Scientist: How does a nanobody grip a surface where exposed hydrophobic side chains lie among charged groups and open loop backbone? That is the problem at this site on the circadian clock protein KaiB.

The target sequence is: MTADALSLRLYVAGDGPNSREAIANLEAIRRDYLAVPCEVEIIDVFETPQRALEEGVLLTPMLVVERAGSREMIVGSLSEPGRVLARIGLGRGAGP

The starting nanobody is: QVQLVESGGGLVQAGGSLRLSCAASGRTFIILRMGWFRQAQGKEREFVATIRWSSGSTYYTNSVKGRFTISRDDATNTVYLQMNSLKPEDTAIYYCAALVIDLSPGSPPGADYLYWGQGTQVTVSS

In silico complex, binder last:
Amino acid sequence: MTADALSLRLYVAGDGPNSREAIANLEAIRRDYLAVPCEVEIIDVFETPQRALEEGVLLTPMLVVERAGSREMIVGSLSEPGRVLARIGLGRGAGP
Amino acid sequence: QVQLVESGGGLVQAGGSLRLSCAASGRTFIILRMGWFRQAQGKEREFVATIRWSSGSTYYTNSVKGRFTISRDDATNTVYLQMNSLKPEDTAIYYCAALVIDLSPGSPPGADYLYWGQGTQVTVSS
């Protein structure tokens, strides 16, 4: 991966409505806005809890965004793509 | 706002049985799912079993299928794990976990809370 590679880890908990919504919204963001190489993982706490414990996940869904050594966490169902993209530096102006 | 209290752990000989229980208590919450996890000394926490609260449907990790049974009591917000034919490799701290909708004022919309219990020790001697 290049130094500007984007890593997205979405923590979910089963198939609840918020988790299903977040998965769908992340896929839409990936499809419509992410032109660069991007690692995307969906991690279910009820299948692989250790990873969620290591990242301090107490609310689901939670998107962990990692790029060039920086990390951001976004809680919720990712219903506002523009805000998600701004947080990861892919909106207009490439992040505030 | 939700507390999970496990009980039922202890020392048992191989081939024996234990029943764990975990009661969820607090104000203004709805349980979506509960489950059991375990962590042996020096190992990562791993999934054991889970139950969807509304439907009662269950799912188990392969190593416990046929030996462990998860069940619930909806009236008391309690989940159980019946552990039969116990083996020394089942020795671990067993943690209860719950996914809940927290209806308290100020809860973030679009997210559900994941709570963990403090764990109960199960030791299976050979």
């Amino acid at each position: 991966m290049t130094a500007d590679a984007l890593s997205l880890r979405l923590y979910v908990a089963g198939d609840g409505p918020n988790s299903r919504e977040a998965i769908a919204n992340l896929e839409a963001i990936r499809r419509d806005y992410l032109a660069v190489p991007c690692e995307v993982e969906i991690i279910d706490v009820f299948e692989t809890p250790q990873r969620a414990l290591e990242e301090g996940v107490l609310l689901t869904p939670m998107l962990v965004v990692e790029r060039a050594g920086s990390r951001e966490m976004i809680v919720g169902s990712l219903s506002e793509p523009g805000r998600v993209l701004a947080r990861i530096g892919l909106g207009r102006g490439a992040g505030p | 706002q939700v507390q999970l209290v496990e009980s039922g752990g202890g020392l048992v000989q191989a081939g024996g049985s234990l029943r764990l229980s975990c009661a969820a208590s607090g104000r203004t919450f709805i349980i979506l799912r509960m489950g059991w996890f375990r962590q042996a000394q020096g190992k990562e926490r791993e999934f054991v079993a889970t139950i969807r609260w509304s439907s009662g449907s269950t799912y188990y990790t392969n190593s416990v299928k046929g030996r462990f049974t998860i069940s619930r009591d909806d009236a008391t917000n309690t989940v159980y794990l019946q552990m039969n034919s116990l083996k020394p490799e089942d020795t671990a701290i067993y943690y209860c976990a719950a996914l809940v909708i927290d209806l308290s004022p100020g809860s973030p919309p679009g997210a559900d809370y994941l709570y963990w219990g403090q764990g109960t020790q199960v030791t299976v001697s050979s």

Colleague: It has to cover the greasy parts while giving buried polar groups a partner. The structures and outcomes here are computational predictions, not experimental measurements. Numbering runs sequentially along each chain, with no antibody scheme.

Scientist: Take Y to Q at position 113, in the binder's CDR3, where the tyrosine rests against target L59.

Colleague: The mutant is predicted to bind far better and becomes the parent sequence. Q113 keeps the L59 contact and adds a hydrogen bond to the target's L58 backbone, while binder L114 shifts from target V45 and F46 onto L58. A slimmer, polar side chain may fit this loop more easily than a ring.

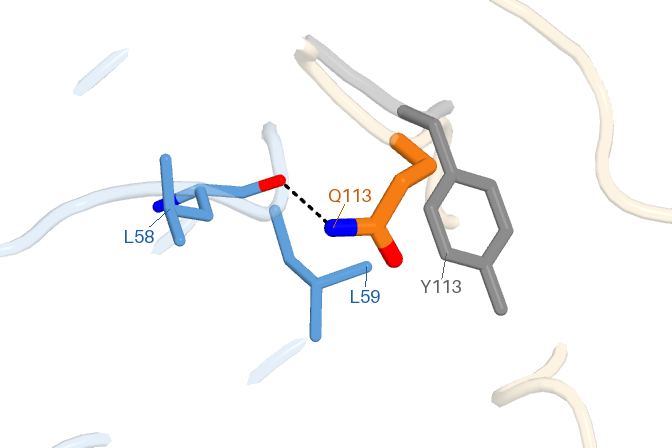
Y to Q at position 113 beside target L58 and L59, with the old side chain gray, the new one orange and target residues blue. Dashes in these pictures mark polar contacts in a single prediction; some don't hold up in repeat predictions, and the text doesn't count them.

Scientist: What about G to L at position 110, Q to M at 113 and L to D at 114? In this CDR3 stretch, G110 and L114 make backbone hydrogen bonds to target S77 and L58 respectively, and Q113 touches L58 and L59.

Colleague: That is computed to be strongly unfavorable, and no reliable complex emerges. Aspartate could be costly beside a hydrophobic patch, but the mutations cannot be separated.

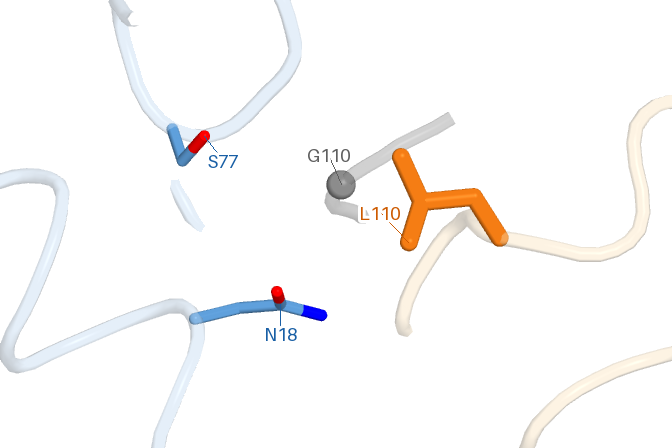
G to L at position 110, overlaid on the parent's pose near target N18 and S77.

Scientist: Try T to N at position 50 in CDR2, with L to P at 99 and D to W at 112 in CDR3. T50 touches target F46, L99 touches A13, and D112 hydrogen bonds to N18 and the T60 backbone.

Colleague: This one is predicted to bind much worse, with its placement uncertain. Tryptophan may crowd a spot suited to a small polar group, though any of the three could be responsible.

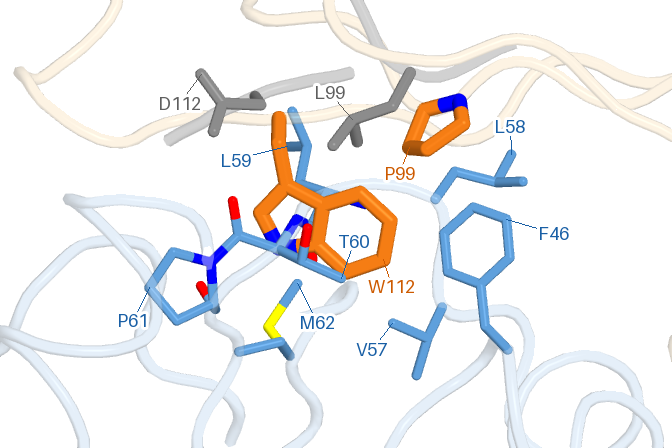
D to W at position 112 and L to P at 99, overlaid on the parent's pose near target F46, T60 and P61.

Scientist: And L to I at position 99 with Q to L at 113? The old residues meet target A13 and the L58–L59 segment, respectively.

Colleague: The pair is computed to be highly unfavorable, leaving no dependable binding geometry. Isoleucine branches close to the backbone and leucine lacks glutamine's polar tip, so either might disturb the fit.

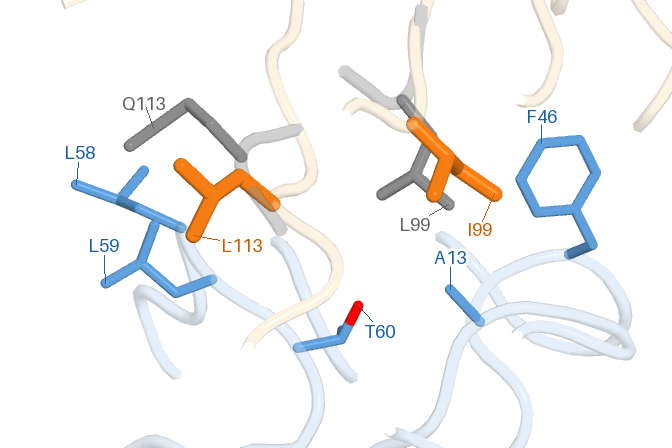
L to I at position 99 and Q to L at 113, with target A13, F46, L58 and L59.

Scientist: Consider L to F at position 114 alone. The leucine lies against target L58, and their backbones hydrogen bond.

Colleague: It is predicted to bind worse, so the parent sequence stays. F114 retains both interactions and also reaches target V45 and F46. The contacts don't explain the loss, though a rigid ring may fit awkwardly.

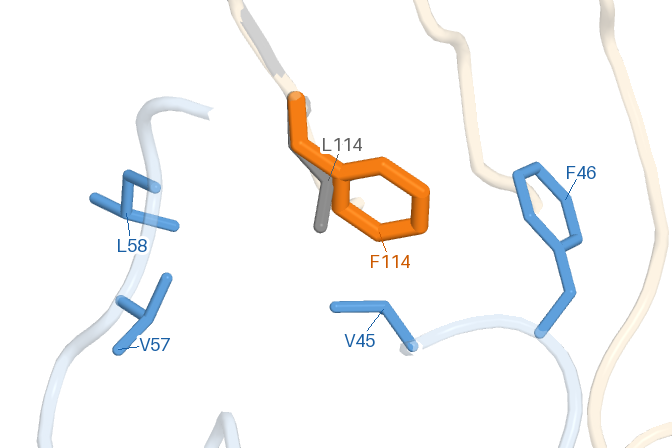
L to F at position 114 among target V45, F46, V57 and L58.

Scientist: Suppose CDR3 takes G to D at position 106, S to G at 107 and Q to P at 113. Only Q113 has steady target contacts, with L58 and L59.

Colleague: The combination is computed to be very unfavorable, and the model cannot settle on an arrangement. Proline might distort the backbone between binder D112 and L114, which both hydrogen bond to the target, but it isn't tested alone.

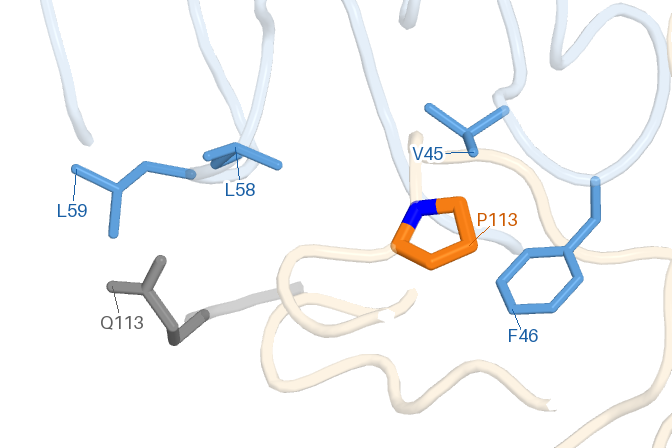
Q to P at position 113, overlaid on the parent's pose near target L58 and L59.

Scientist: How about R to N at position 52 in CDR2 and I to A at 101 in CDR3? R52 forms a salt bridge with target D15, while I101 has no consistent partner.

Colleague: This mutant is predicted to bind better, and both mutations enter the parent sequence. N52 only grazes D15, and A101 stays clear of the target. Binder L114 regains V45 and F46, while binder T50 leaves F46 and Q113 loses its hydrogen bond. Binder R33 also pairs with D15, so a second arginine may be redundant, although neither mutation can claim the gain.

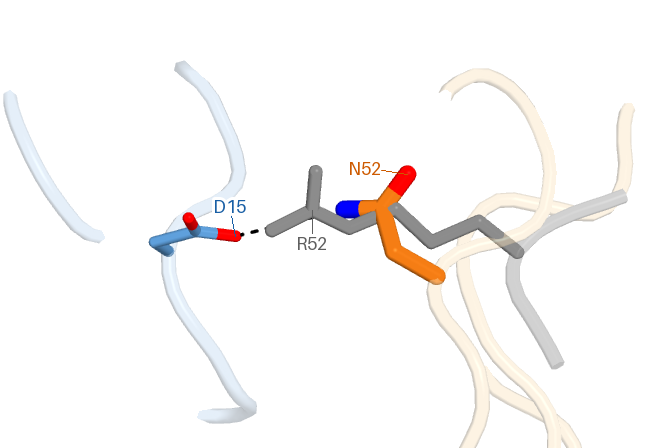
R to N at position 52 beside target D15.

Scientist: Now G to V at position 110 and L to M at 114. G110 bonds to the target's S77 backbone, and L114 covers V45, F46 and L58.

Colleague: Together they are predicted to bind far worse. M114 keeps leucine's contacts and Q113 recovers its hydrogen bond, but V110 leans on target G76 and loses the S77 bond. That casts suspicion on the valine without proving it responsible.

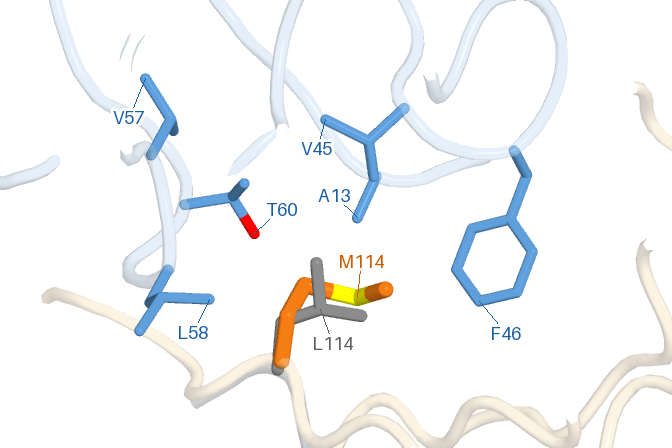
L to M at position 114 among target V45, F46 and L58.

Scientist: What happens with G to D at position 106 and Q to S at 113? G106 has no steady contact, and Q113 rests on target L59.

Colleague: The computed effect is about neutral, so the parent sequence stands. D106 finds no partner, and S113 just brushes L58 and L59. Extensive packing at 113 seems dispensable.

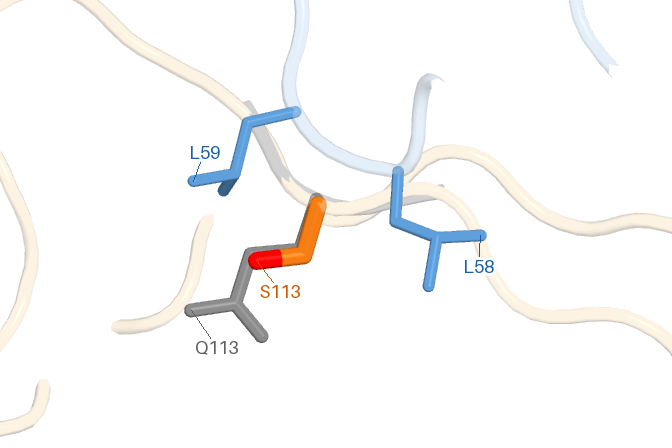
Q to S at position 113 beside target L58 and L59.

Scientist: Take L to F at position 99 and G to A at 110. L99 sits against target A13 and F46, and G110 holds the S77 backbone.

Colleague: A large penalty is computed: the pair is unfavorable and yields no trustworthy complex. Both mutations add bulk at the interface, so either could cause crowding.

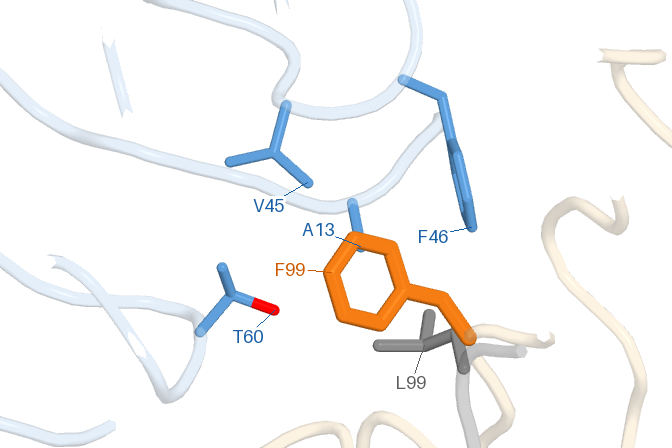
L to F at position 99 near target A13, V45, F46 and T60.

Scientist: And T to G at position 28, a CDR1 residue with no lasting target contact?

Colleague: It is predicted to bind about as well and isn't adopted. G28 also stays off the target, which probably explains the indifference, although binder T50 returns to F46.

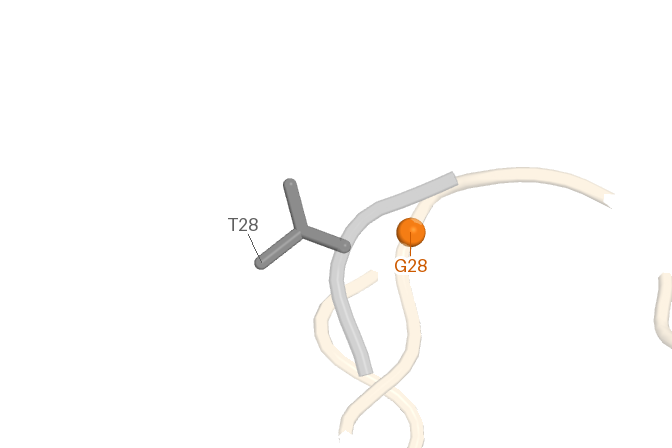
T to G at position 28, with no target residue close enough to draw.

Scientist: Also in CDR1, consider R to N at position 33 and G to S at 35. R33 forms a salt bridge with target D15 and lies on F46, which G35 only skims.

Colleague: The mutant is computed to be unfavorable. N33 makes no steady contact, S35 still skims F46, and binder L114 loses F46. Binder E44 moves away from the like-charged target E54, but that relief apparently cannot offset the losses.

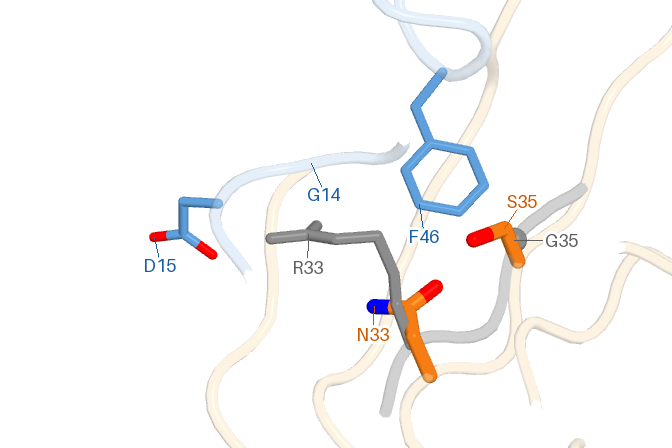
R to N at position 33 and G to S at 35, near target G14, D15 and F46.

Scientist: What of M to Y at position 34 in CDR1, L to Y at 99 and Q to N at 113? M34 hardly reaches target F46, L99 contacts A13 and F46, and Q113 contacts L59.

Colleague: Predicted binding is much worse, with no well-defined orientation. The tyrosines may be too large, though the causes remain entangled.

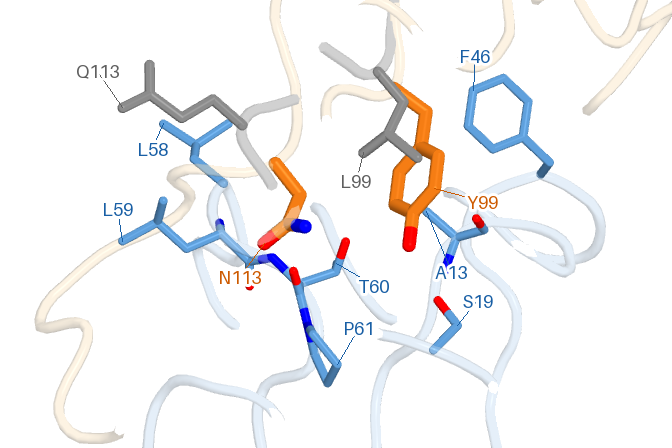
L to Y at position 99 and Q to N at 113, overlaid on the parent's pose near target A13, F46 and L59.

Scientist: Try P to V at position 109, where the CDR3 proline lightly touches target G76.

Colleague: It is predicted to bind neither better nor worse, so proline stays. V109 touches G76 just as lightly, suggesting a peripheral position.

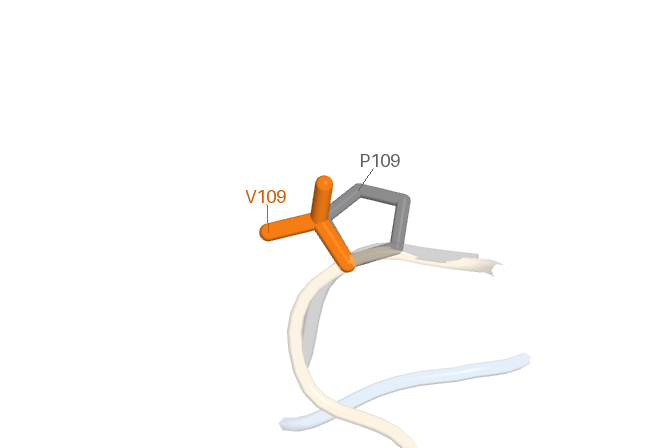
P to V at position 109, with no target residue near enough to show.

Scientist: Suppose T to G at position 28, L to P at 99 and G to D at 106 come together. Only L99 engages the target, at A13 and F46.

Colleague: This is computed to be favorable, and all three join the parent sequence. P99 keeps both contacts, while G28 and D106 make none. Binder F37 and W116 gain target V45, T50 gains F46, and L114 releases F46. Proline may steady the base of CDR3, though it isn't isolated. Its presence in an earlier, much worse mutant shows why mutations shouldn't be judged by their company.

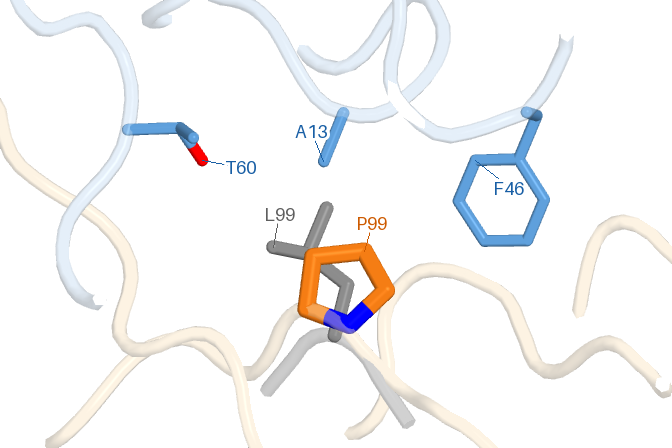
L to P at position 99 beside target A13, F46 and T60.

Scientist: What about R to G at position 33 alone, where arginine meets target D15 and F46?

Colleague: The prediction is that it binds worse. The salt bridge disappears and G33 scarcely reaches F46. The framework shifts too: binder F37 trades V45 and F46 for L53, F47 gains P49 and Q50, and E44 loses Q50. Arginine likely anchors this side through both its charge and its long chain.

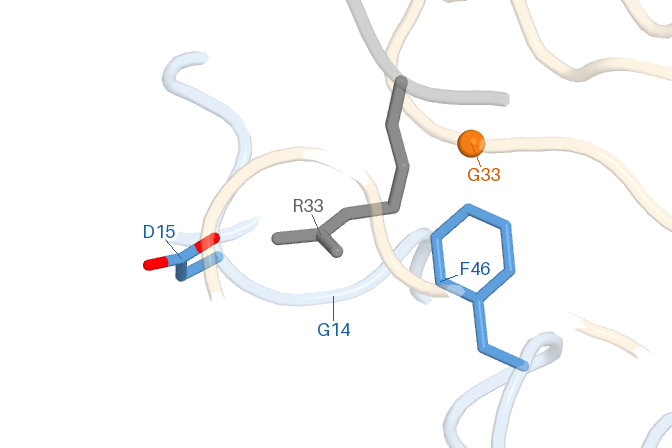
R to G at position 33 near target G14, D15 and F46.

Scientist: Consider R to I at position 33, G to S at 110 and A to P at 111. R33 holds target D15 and F46, G110 bonds to S77, and A111 brushes N18, L59 to P61, V75 and G76.

Colleague: That is computed to be severely unfavorable, with no credible placement. Isoleucine cannot form the salt bridge, and the CDR3 mutations might reshape a closely fitted backbone.

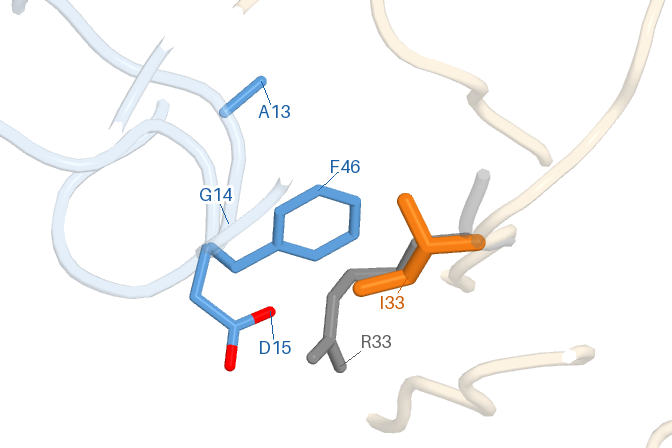
R to I at position 33, overlaid on the parent's pose near target A13, G14, D15 and F46.

Scientist: Which design comes out best overall?

Colleague: The one carrying G28, N52, A101, P99, D106 and Q113. It is predicted to bind far better than the start, with a confidently modelled interface.

Its sequence is: QVQLVESGGGLVQAGGSLRLSCAASGRGFIILRMGWFRQAQGKEREFVATINWSSGSTYYTNSVKGRFTISRDDATNTVYLQMNSLKPEDTAIYYCAAPVADLSPDSPPGADQLYWGQGTQVTVSS

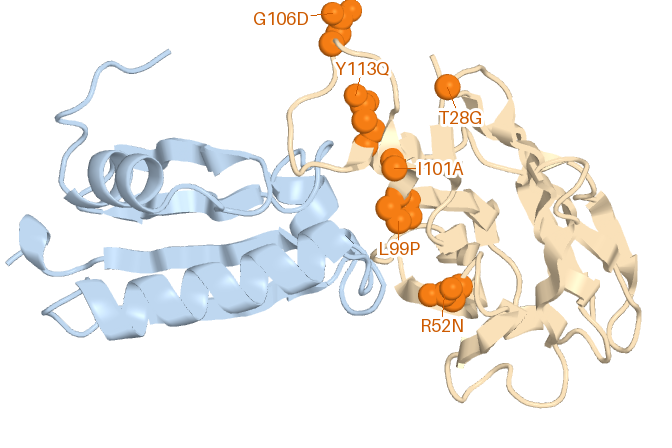
The final complex, with the target pale blue, the binder pale orange and side chains that differ from the start as orange spheres.

Scientist: So what does this target want from a binder?

Colleague: The predictions favor hydrophobic cover for target V45, F46, P49, L53 and L58, supplied largely by framework F37, F47 and W116 and by CDR3 L114. They favor arginine at binder position 33 for target D15, while the one at 52 appears expendable. They also favor keeping the CDR3 backbone bonds from G110, D112 and L114 to target S77, T60 and L58, with the small polar D112 meeting N18.

At binder position 113, glutamine is preferred to tyrosine, and serine seems tolerated. Compact proline suits 99 in the best combination. The predictions argue against removing R33 or putting phenylalanine at 114. Every mutant replacing G110 or placing an aromatic ring at 99 is predicted to bind far worse, though always with other mutations present, so those warnings are less certain.